Biochemist: The target is a HEPN domain protein from Bacillota: MDLASAEHLLNMHPTPMEVICYHCQQSAEKYLKSYLVLRGKNPPKTHDLDELCKLCSETHDGFGKVADHCSDLTAYGVQTRYPMGLTLEERDTSQALNGARAIREFILALAAELAG

The starting nanobody is: QVQLQESGGGLVQPGGSLRLSCAASGLTFNKYIIGWFRQAPGKEREFVAMINIVLGRTDYADSVKGRFTISRDNGKNTVYLQMDSLKPEDTAVYYCAARNYLQKPPSGGLEGLSWGQGTQVTVSS

Modelled complex:
């Protein structure tokens, strides 16, 4: 599970911030795609969480709550070793974790509503 | 078809200031990292500063930290480089560059960047 991996990696020294942010992006991607499948849609092959969030919002009005998290997490998918790569800081890992958790909780709540 | 247009270059005395602008078009601004490189005569193009548009995070080359400030105006699709305490060593053509962070860059080189035409900055006593 990507989010559990990100949380475990926080205890490493030096902290592997790129890997943590990557797992957070992957977790959010998987939850958004799972929601599309639950709604009978075929999720596109993309790492752009804004695109996935927009598609999810076509079936539910509440995705505005996680839209900024989707934008941030998509940006964290940027490879940092290339030209103009961003040097990550601890605040980036905290923001990525908070966003991934928020998306997970939101999607799980929606899935529970559909089951009920 | 990203288009980047630099402006604001010129001649300035040591210790002076300039503000460069990079107006971007043909792109979804919040999907980009935008920044500045410079190339002095006889030298390779070198990184100066960047800003991740979504995150607002900036980074700077060590040689310009504390003197240069990069910022953005999302309403105008424009990135600025405020250059203070200019030195003769800052003399170069300054290029705006943009990276779409949804695209995987080829082999880690500068080939994946979109470039402006450059603006000359000359710091001379």
């Amino acid at each position: 599970m990507d989010l559990a991996s990100a949380e475990h990696l926080l205890n490493m020294h030096p902290t592997p911030m790129e890997v943590i942010c990557y797992h957070c992006q992957q977790s959010a991607e998987k939850y958004l795609k799972s929601y599309l499948v639950l709604r009978g849609k075929n999720p596109p092959k993309t790492h752009d969480l804004d695109e996935l969030c927009k598609l999810c919002s076509e079936t539910h009005d509440g995705f505005g709550k996680v839209a900024d998290h989707c934008s941030d997490l998509t940006a964290y998918g940027v490879q940092t070793r290339y030209p103009m790569g961003l040097t990550l800081e601890e605040r980036d890992t905290s923001q990525a974790l908070n966003g991934a958790r928020a998306i997970r909780e939101f999607i799980l709540a929606l899935a529970a509503e559909l089951a009920g | 078809q990203v288009q980047l247009q630099e402006s604001g270059g010129g001649l300035v005395q040591p210790g002076g200031s300039l503000r460069l602008s990079c107006a971007a078009s043909g792109l979804t601004f919040n999907k980009y990292i935008i920044g500045w490189f410079r190339q002095a005569p006889g030298k390779e193009r070198e990184f100066v500063a960047m800003i991740n548009i979504v995150l607002g995070r900036t980074d700077y080359a060590d040689s310009v930290k504390g003197r240069f400030t990069i910022s953005r105006d999302n309403g105008k699709n424009t990135v600025y480089l405020q250059m203070d305490s200019l030195k003769p060593e800052d003399t170069a053509v300054y290029y705006c560059a943009a990276r779409n962070y949804l695209q995987k860059p080829p082999s880690g080189g500068l080939e994946g960047l979109s470039w402006g035409q450059g603006t000359q900055v000359t710091v001379s006593s």

Structural biologist: These structures and binding effects are model predictions, so experiments might show something different.

Biochemist: Numbering each chain sequentially, what happens with binder Ser107 to Asn?

Structural biologist: Ser107, in CDR3, has no lasting contact with the target. Predicted affinity is essentially unchanged. Asn finds no steady partner either, and the starting design remains the baseline.

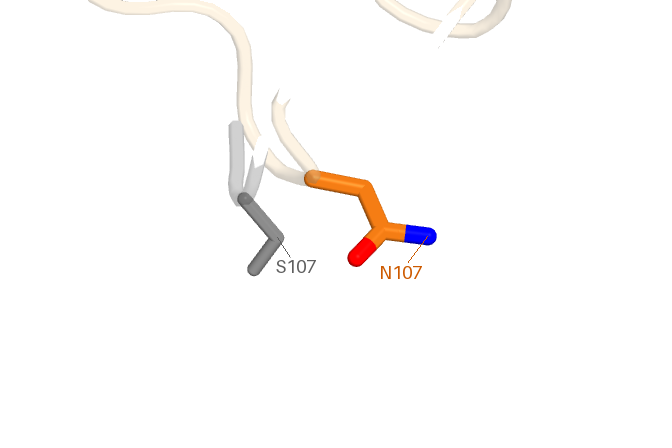
Ser107 to Asn, with the old side chain gray and the new one orange; target residues, blue in other close-ups, are too distant to appear. These views use one predicted model apiece and draw its polar contacts as dashes; the text counts only contacts that most of the models share.

Biochemist: What about Ile34 to Met with Arg99 to Tyr?

Structural biologist: Ile34 in CDR1 grazes target Met84. Arg99 in CDR3 rests against target Tyr82 and hydrogen-bonds to the backbone of Gln79 and Pro83. Predicted affinity decreases, so neither change stays. No reliable binding arrangement emerges; losing arginine's hydrogen bonds is one possible cause.

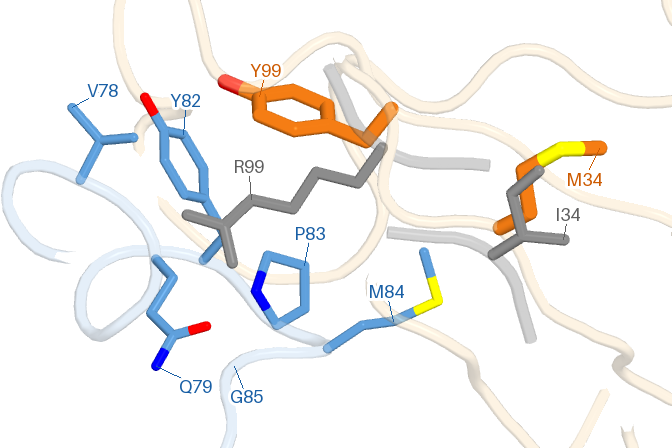
Arg99 to Tyr and Ile34 to Met, near target Gln79, Tyr82, Pro83 and Met84.

Biochemist: And Asn52 to Trp with Ser107 to Asn?

Structural biologist: Asn52 in CDR2 only brushes target Ala75, while Ser107 has no steady partner. This design is predicted to strengthen binding and becomes the baseline, with both changes. Trp52 lies against target Ala75, Gly85 and Leu86 and hydrogen-bonds to the Met84 backbone. Since Asn107 alone makes little difference, the gain probably comes from the large indole filling unused space.

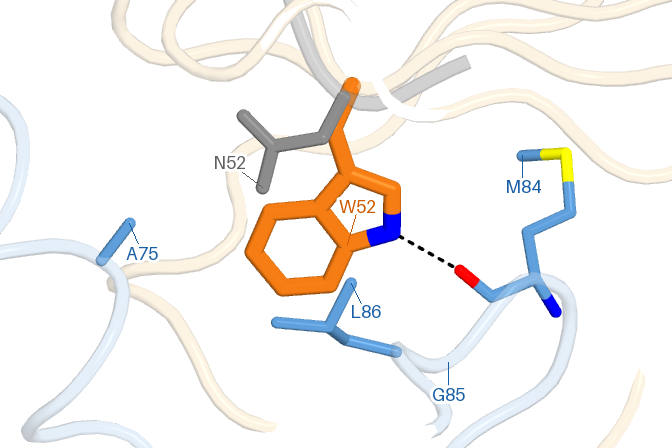
Asn52 to Trp, with target Ala75, Met84, Gly85 and Leu86.

Biochemist: How does Val54 to Ala with Arg57 to Val fare?

Structural biologist: Both are in CDR2. Val54 touches target Ser71; Arg57 lies against target Leu86 and forms a salt bridge with Asp92, though close to the like charge of Arg91. Predicted affinity decreases sharply, and the baseline stays. There is no dependable model of the complex, but shorter side chains plausibly sacrifice packing along with the salt bridge.

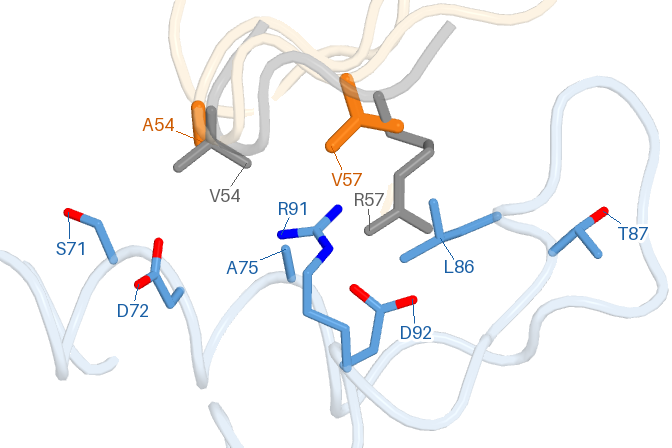
Arg57 to Val and Val54 to Ala, near target Ser71, Leu86, Arg91 and Asp92.

Biochemist: What about Arg57 to Ile with Tyr101 to Leu?

Structural biologist: Arg57 pairs with target Asp92, and Tyr101 in CDR3 covers target Thr74, Ala75 and Val78. The pair is predicted to weaken binding greatly and is dropped. The binder cannot be placed with confidence. Losing the charge, the aromatic ring or both could be responsible.

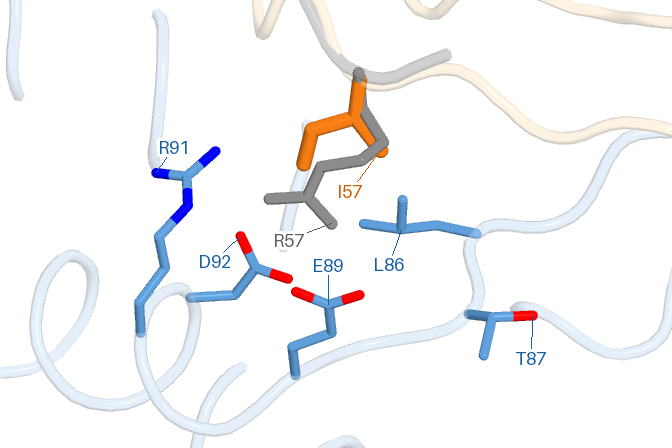
Arg57 to Ile, with target Leu86, Glu89, Arg91 and Asp92.

Biochemist: And Tyr101 to Phe alone?

Structural biologist: This removes just the hydroxyl from the ring covering that patch. Predicted affinity increases, and Phe101 joins the baseline. It still meets target Thr74, Ala75 and Val78, so the contacts alone don't explain the gain. Perhaps this largely nonpolar surface prefers a ring without a polar group.

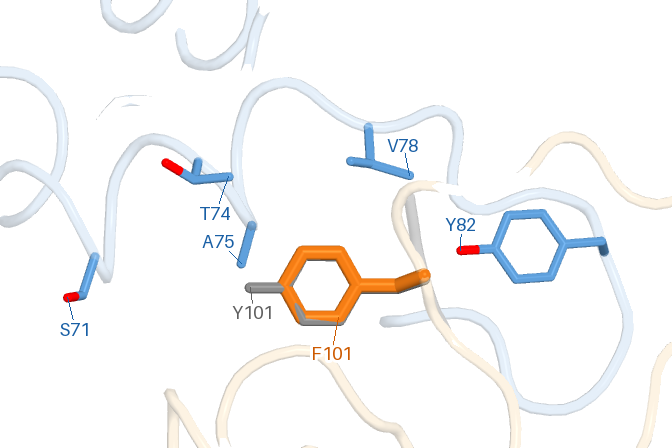
Tyr101 to Phe, beside target Thr74, Ala75 and Val78.

Biochemist: What does Val54 to Ile do?

Structural biologist: Val54 sits against Ser71 on a target helix. The change is predicted to weaken binding, so valine stays. Ile still touches that serine, and binder Lys104 now meets target Tyr82. These contacts don't account for the loss, though the extra methyl group may fit awkwardly.

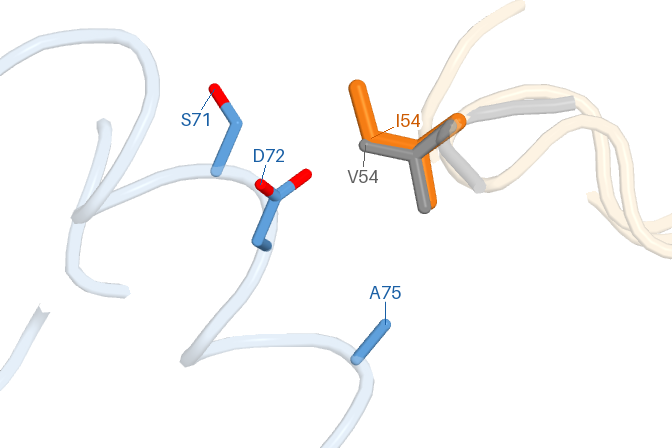
Val54 to Ile, with target Ser71, Asp72 and Ala75.

Biochemist: How about Lys31 to Asn with Met50 to His?

Structural biologist: Lys31 in CDR1 forms salt bridges with target Asp48 and Asp50, while the binder's Met50, in CDR2, leans on target Met84. Predicted affinity decreases steeply, leaving the baseline as it is. No trustworthy arrangement results. Neutral Asn cannot replace those salt bridges, a plausible cause, although this design doesn't separate the changes.

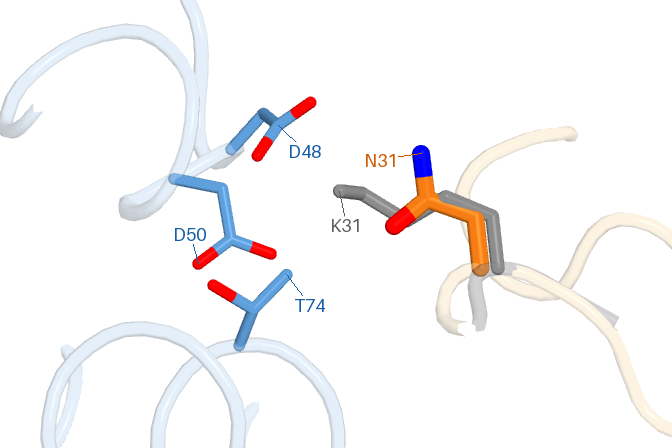
Lys31 to Asn, near target Asp48, Asp50 and Thr74.

Biochemist: And Ile33 to Arg with Arg57 to Asn?

Structural biologist: Ile33 in CDR1 contacts target Met84. Arg57 has its usual target partners, Leu86 and Asp92, plus a hydrogen bond to the Thr87 backbone in this baseline. Binding is predicted to weaken greatly, and both changes are discarded. Without a reliable structure, I can only suggest that a charge beside the nonpolar methionine, or the missing salt bridge, is costly.

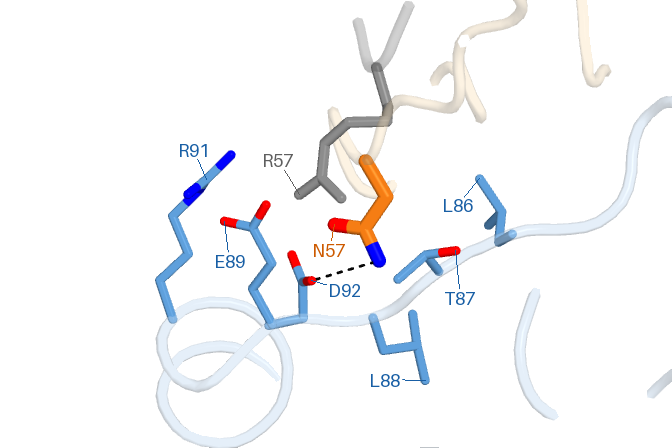
Arg57 to Asn, with target Leu86, Thr87, Arg91 and Asp92.

Biochemist: What happens with Ile33 to Phe and Arg99 to Ser?

Structural biologist: Ile33 rests on target Met84, and Arg99 on target Tyr82. Predicted affinity decreases substantially, so the baseline holds. The binder shifts: Phe33 meets target Tyr82 and Leu86, and Ser99 hardly reaches that tyrosine. Binder Asp59 gains contact with target Leu86, but binder Phe37 and Met50 leave target Met84, and Trp52 loses its hydrogen bond there. Disturbing the fit around that methionine probably outweighs the new packing.

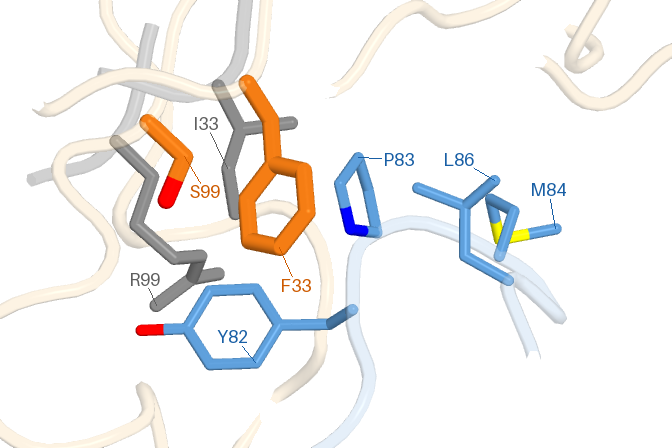
Ile33 to Phe and Arg99 to Ser, with target Tyr82, Pro83, Met84 and Leu86.

Biochemist: What about Val54 to His with Gly108 to Phe?

Structural biologist: Val54 contacts target Ser71, and Gly108 in CDR3 skims target Pro83. There is a large decrease in predicted affinity, and neither is kept. His54 retains target Ser71 and hydrogen-bonds to Asp72, while Phe108 meets target Arg81 and Tyr82. Binder Lys104 and Leu113 gain packing, but binder Phe47 loses target Met84 and binder Leu102 loses target Thr74. The contacts give no clear explanation; added bulk may disturb the fit.

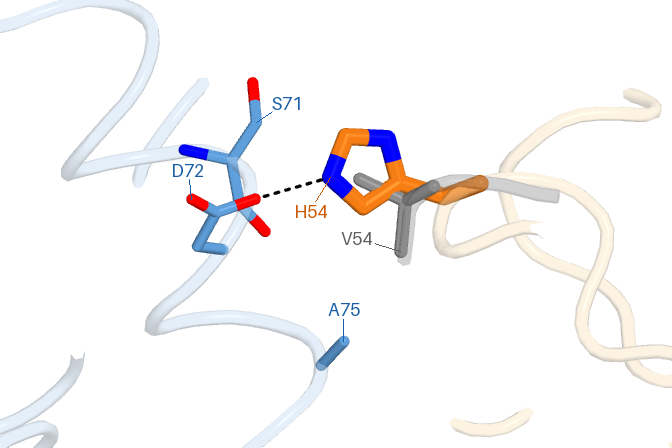
Val54 to His, beside target Ser71, Asp72 and Ala75.

Biochemist: And Ile33 to Pro?

Structural biologist: Ile33 helps cradle target Met84. This change alone is predicted to weaken binding severely, so isoleucine stays. No convincing complex emerges. Proline restricts the backbone and lacks an amide hydrogen, so it may distort CDR1 as well as reduce packing.

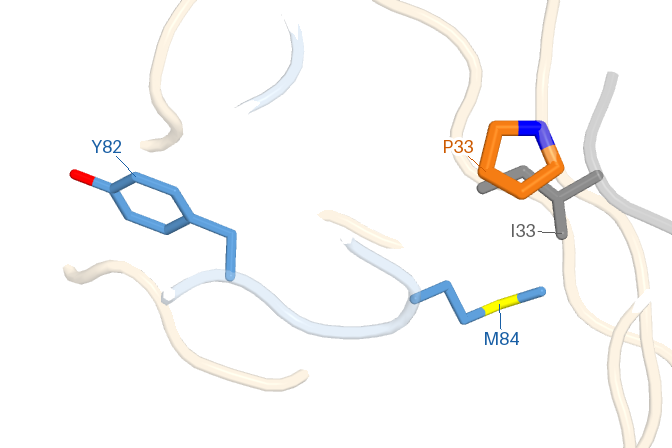
Ile33 to Pro, with target Tyr82 and Met84.

Biochemist: How does Leu55 to Val with Gly108 to Leu fare?

Structural biologist: Leu55 in CDR2 nestles among target Asp72, Ala75, Tyr76 and Leu86; Gly108 just reaches target Pro83. Predicted affinity decreases sharply, and the baseline stands. Val55 keeps only target Asp72, while Leu108 meets target Arg81 and Tyr82. Binder Leu113 gains target Pro83, and binder Phe47 loses target Met84. Valine seems too short, though bulk at binder position 108 could also contribute.

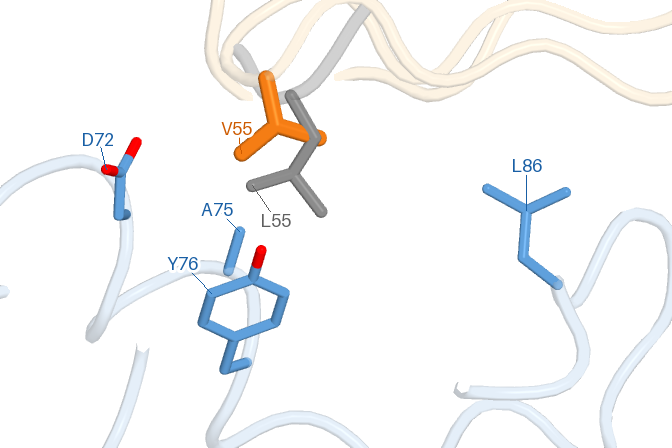
Leu55 to Val, with target Asp72, Ala75, Tyr76 and Leu86.

Biochemist: What about Asn30 to Lys with Pro105 to Tyr?

Structural biologist: Asn30 in CDR1 lightly touches target Asp50 and Ser71, and Pro105 in CDR3 lies against target Tyr82. Predicted affinity stays about level, so neither is adopted. Lys30 forms a salt bridge with target Asp50 and a hydrogen bond to Ser71, while Tyr105 only grazes target Tyr82. Gains and losses may cancel.

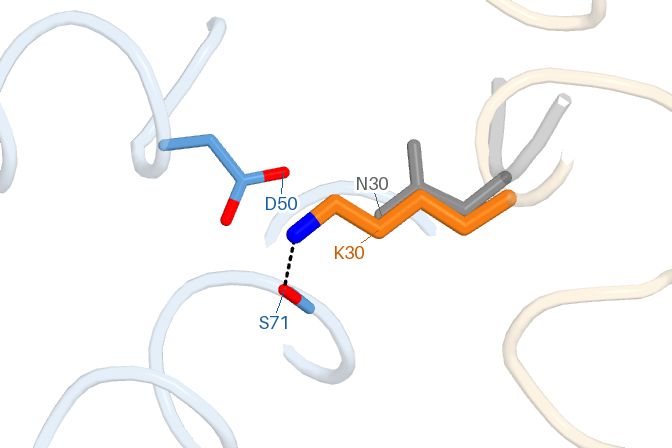
Asn30 to Lys, near target Asp50 and Ser71.

Biochemist: And Met50 to His with Arg99 to Lys?

Structural biologist: Met50 touches target Met84, and Arg99 target Tyr82. Predicted affinity increases, and both enter the baseline. His50 keeps target Met84 and hydrogen-bonds to the Gly85 backbone. Lys99 hydrogen-bonds to target Thr80 and the backbone of Arg81 and Pro83. Binder Trp52 adds contact with target Thr80 and a hydrogen bond to the Gly85 backbone; binder Leu113 gains packing while Phe47 and Pro105 lose theirs.

Better hydrogen bonding to this target loop is the likely reason, though neither change can be credited alone. His50 is tolerated here, which hints that losing binder Lys31 is the problem in its earlier pairing.

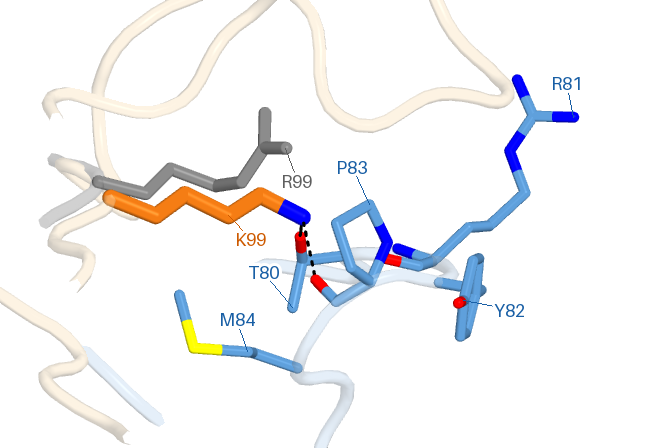
Arg99 to Lys, with target Thr80, Arg81, Tyr82 and Pro83.

Biochemist: Which design is best overall?

Structural biologist: The one combining Met50 to His, Asn52 to Trp, Arg99 to Lys, Tyr101 to Phe and the apparently neutral Ser107 to Asn. Its predicted affinity is far above the start, with a confidently modelled interface: QVQLQESGGGLVQPGGSLRLSCAASGLTFNKYIIGWFRQAPGKEREFVAHIWIVLGRTDYADSVKGRFTISRDNGKNTVYLQMDSLKPEDTAVYYCAAKNFLQKPPNGGLEGLSWGQGTQVTVSS

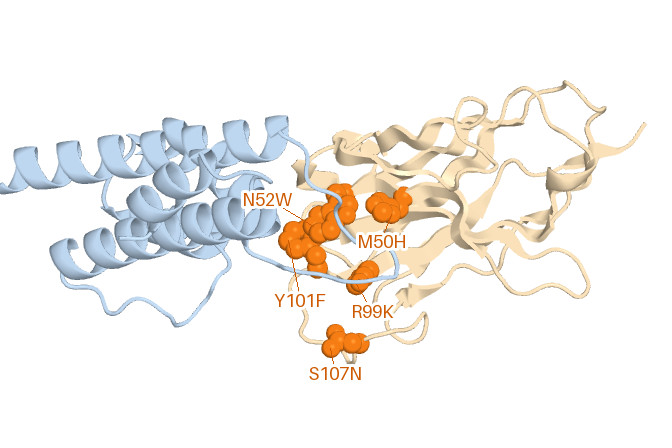
The final complex, with the target pale blue, the binder pale orange and side chains that differ from the start as orange spheres.

Biochemist: What does this target want from a binder?

Structural biologist: The predictions favor packing and hydrogen bonding along the target loop from Thr80 to Leu86. The binder supplies nonpolar Ile33, Leu110 and Leu113, a large aromatic at 52, and the donors His50 and Lys99 together. Around target Ser71 to Val78, they favor the binder's compact Val54, longer Leu55 and hydroxyl-free Phe101, with Leu102 alongside. Positive charges at binder positions 31 and 57 appear to suit the target's aspartates.

They argue against proline at binder position 33 and enlarging Val54. Less certainly, since the evidence comes from paired changes, they disfavor removing the charges at 31, 57 or 99, shortening Leu55, and adding bulk at 33 or 108.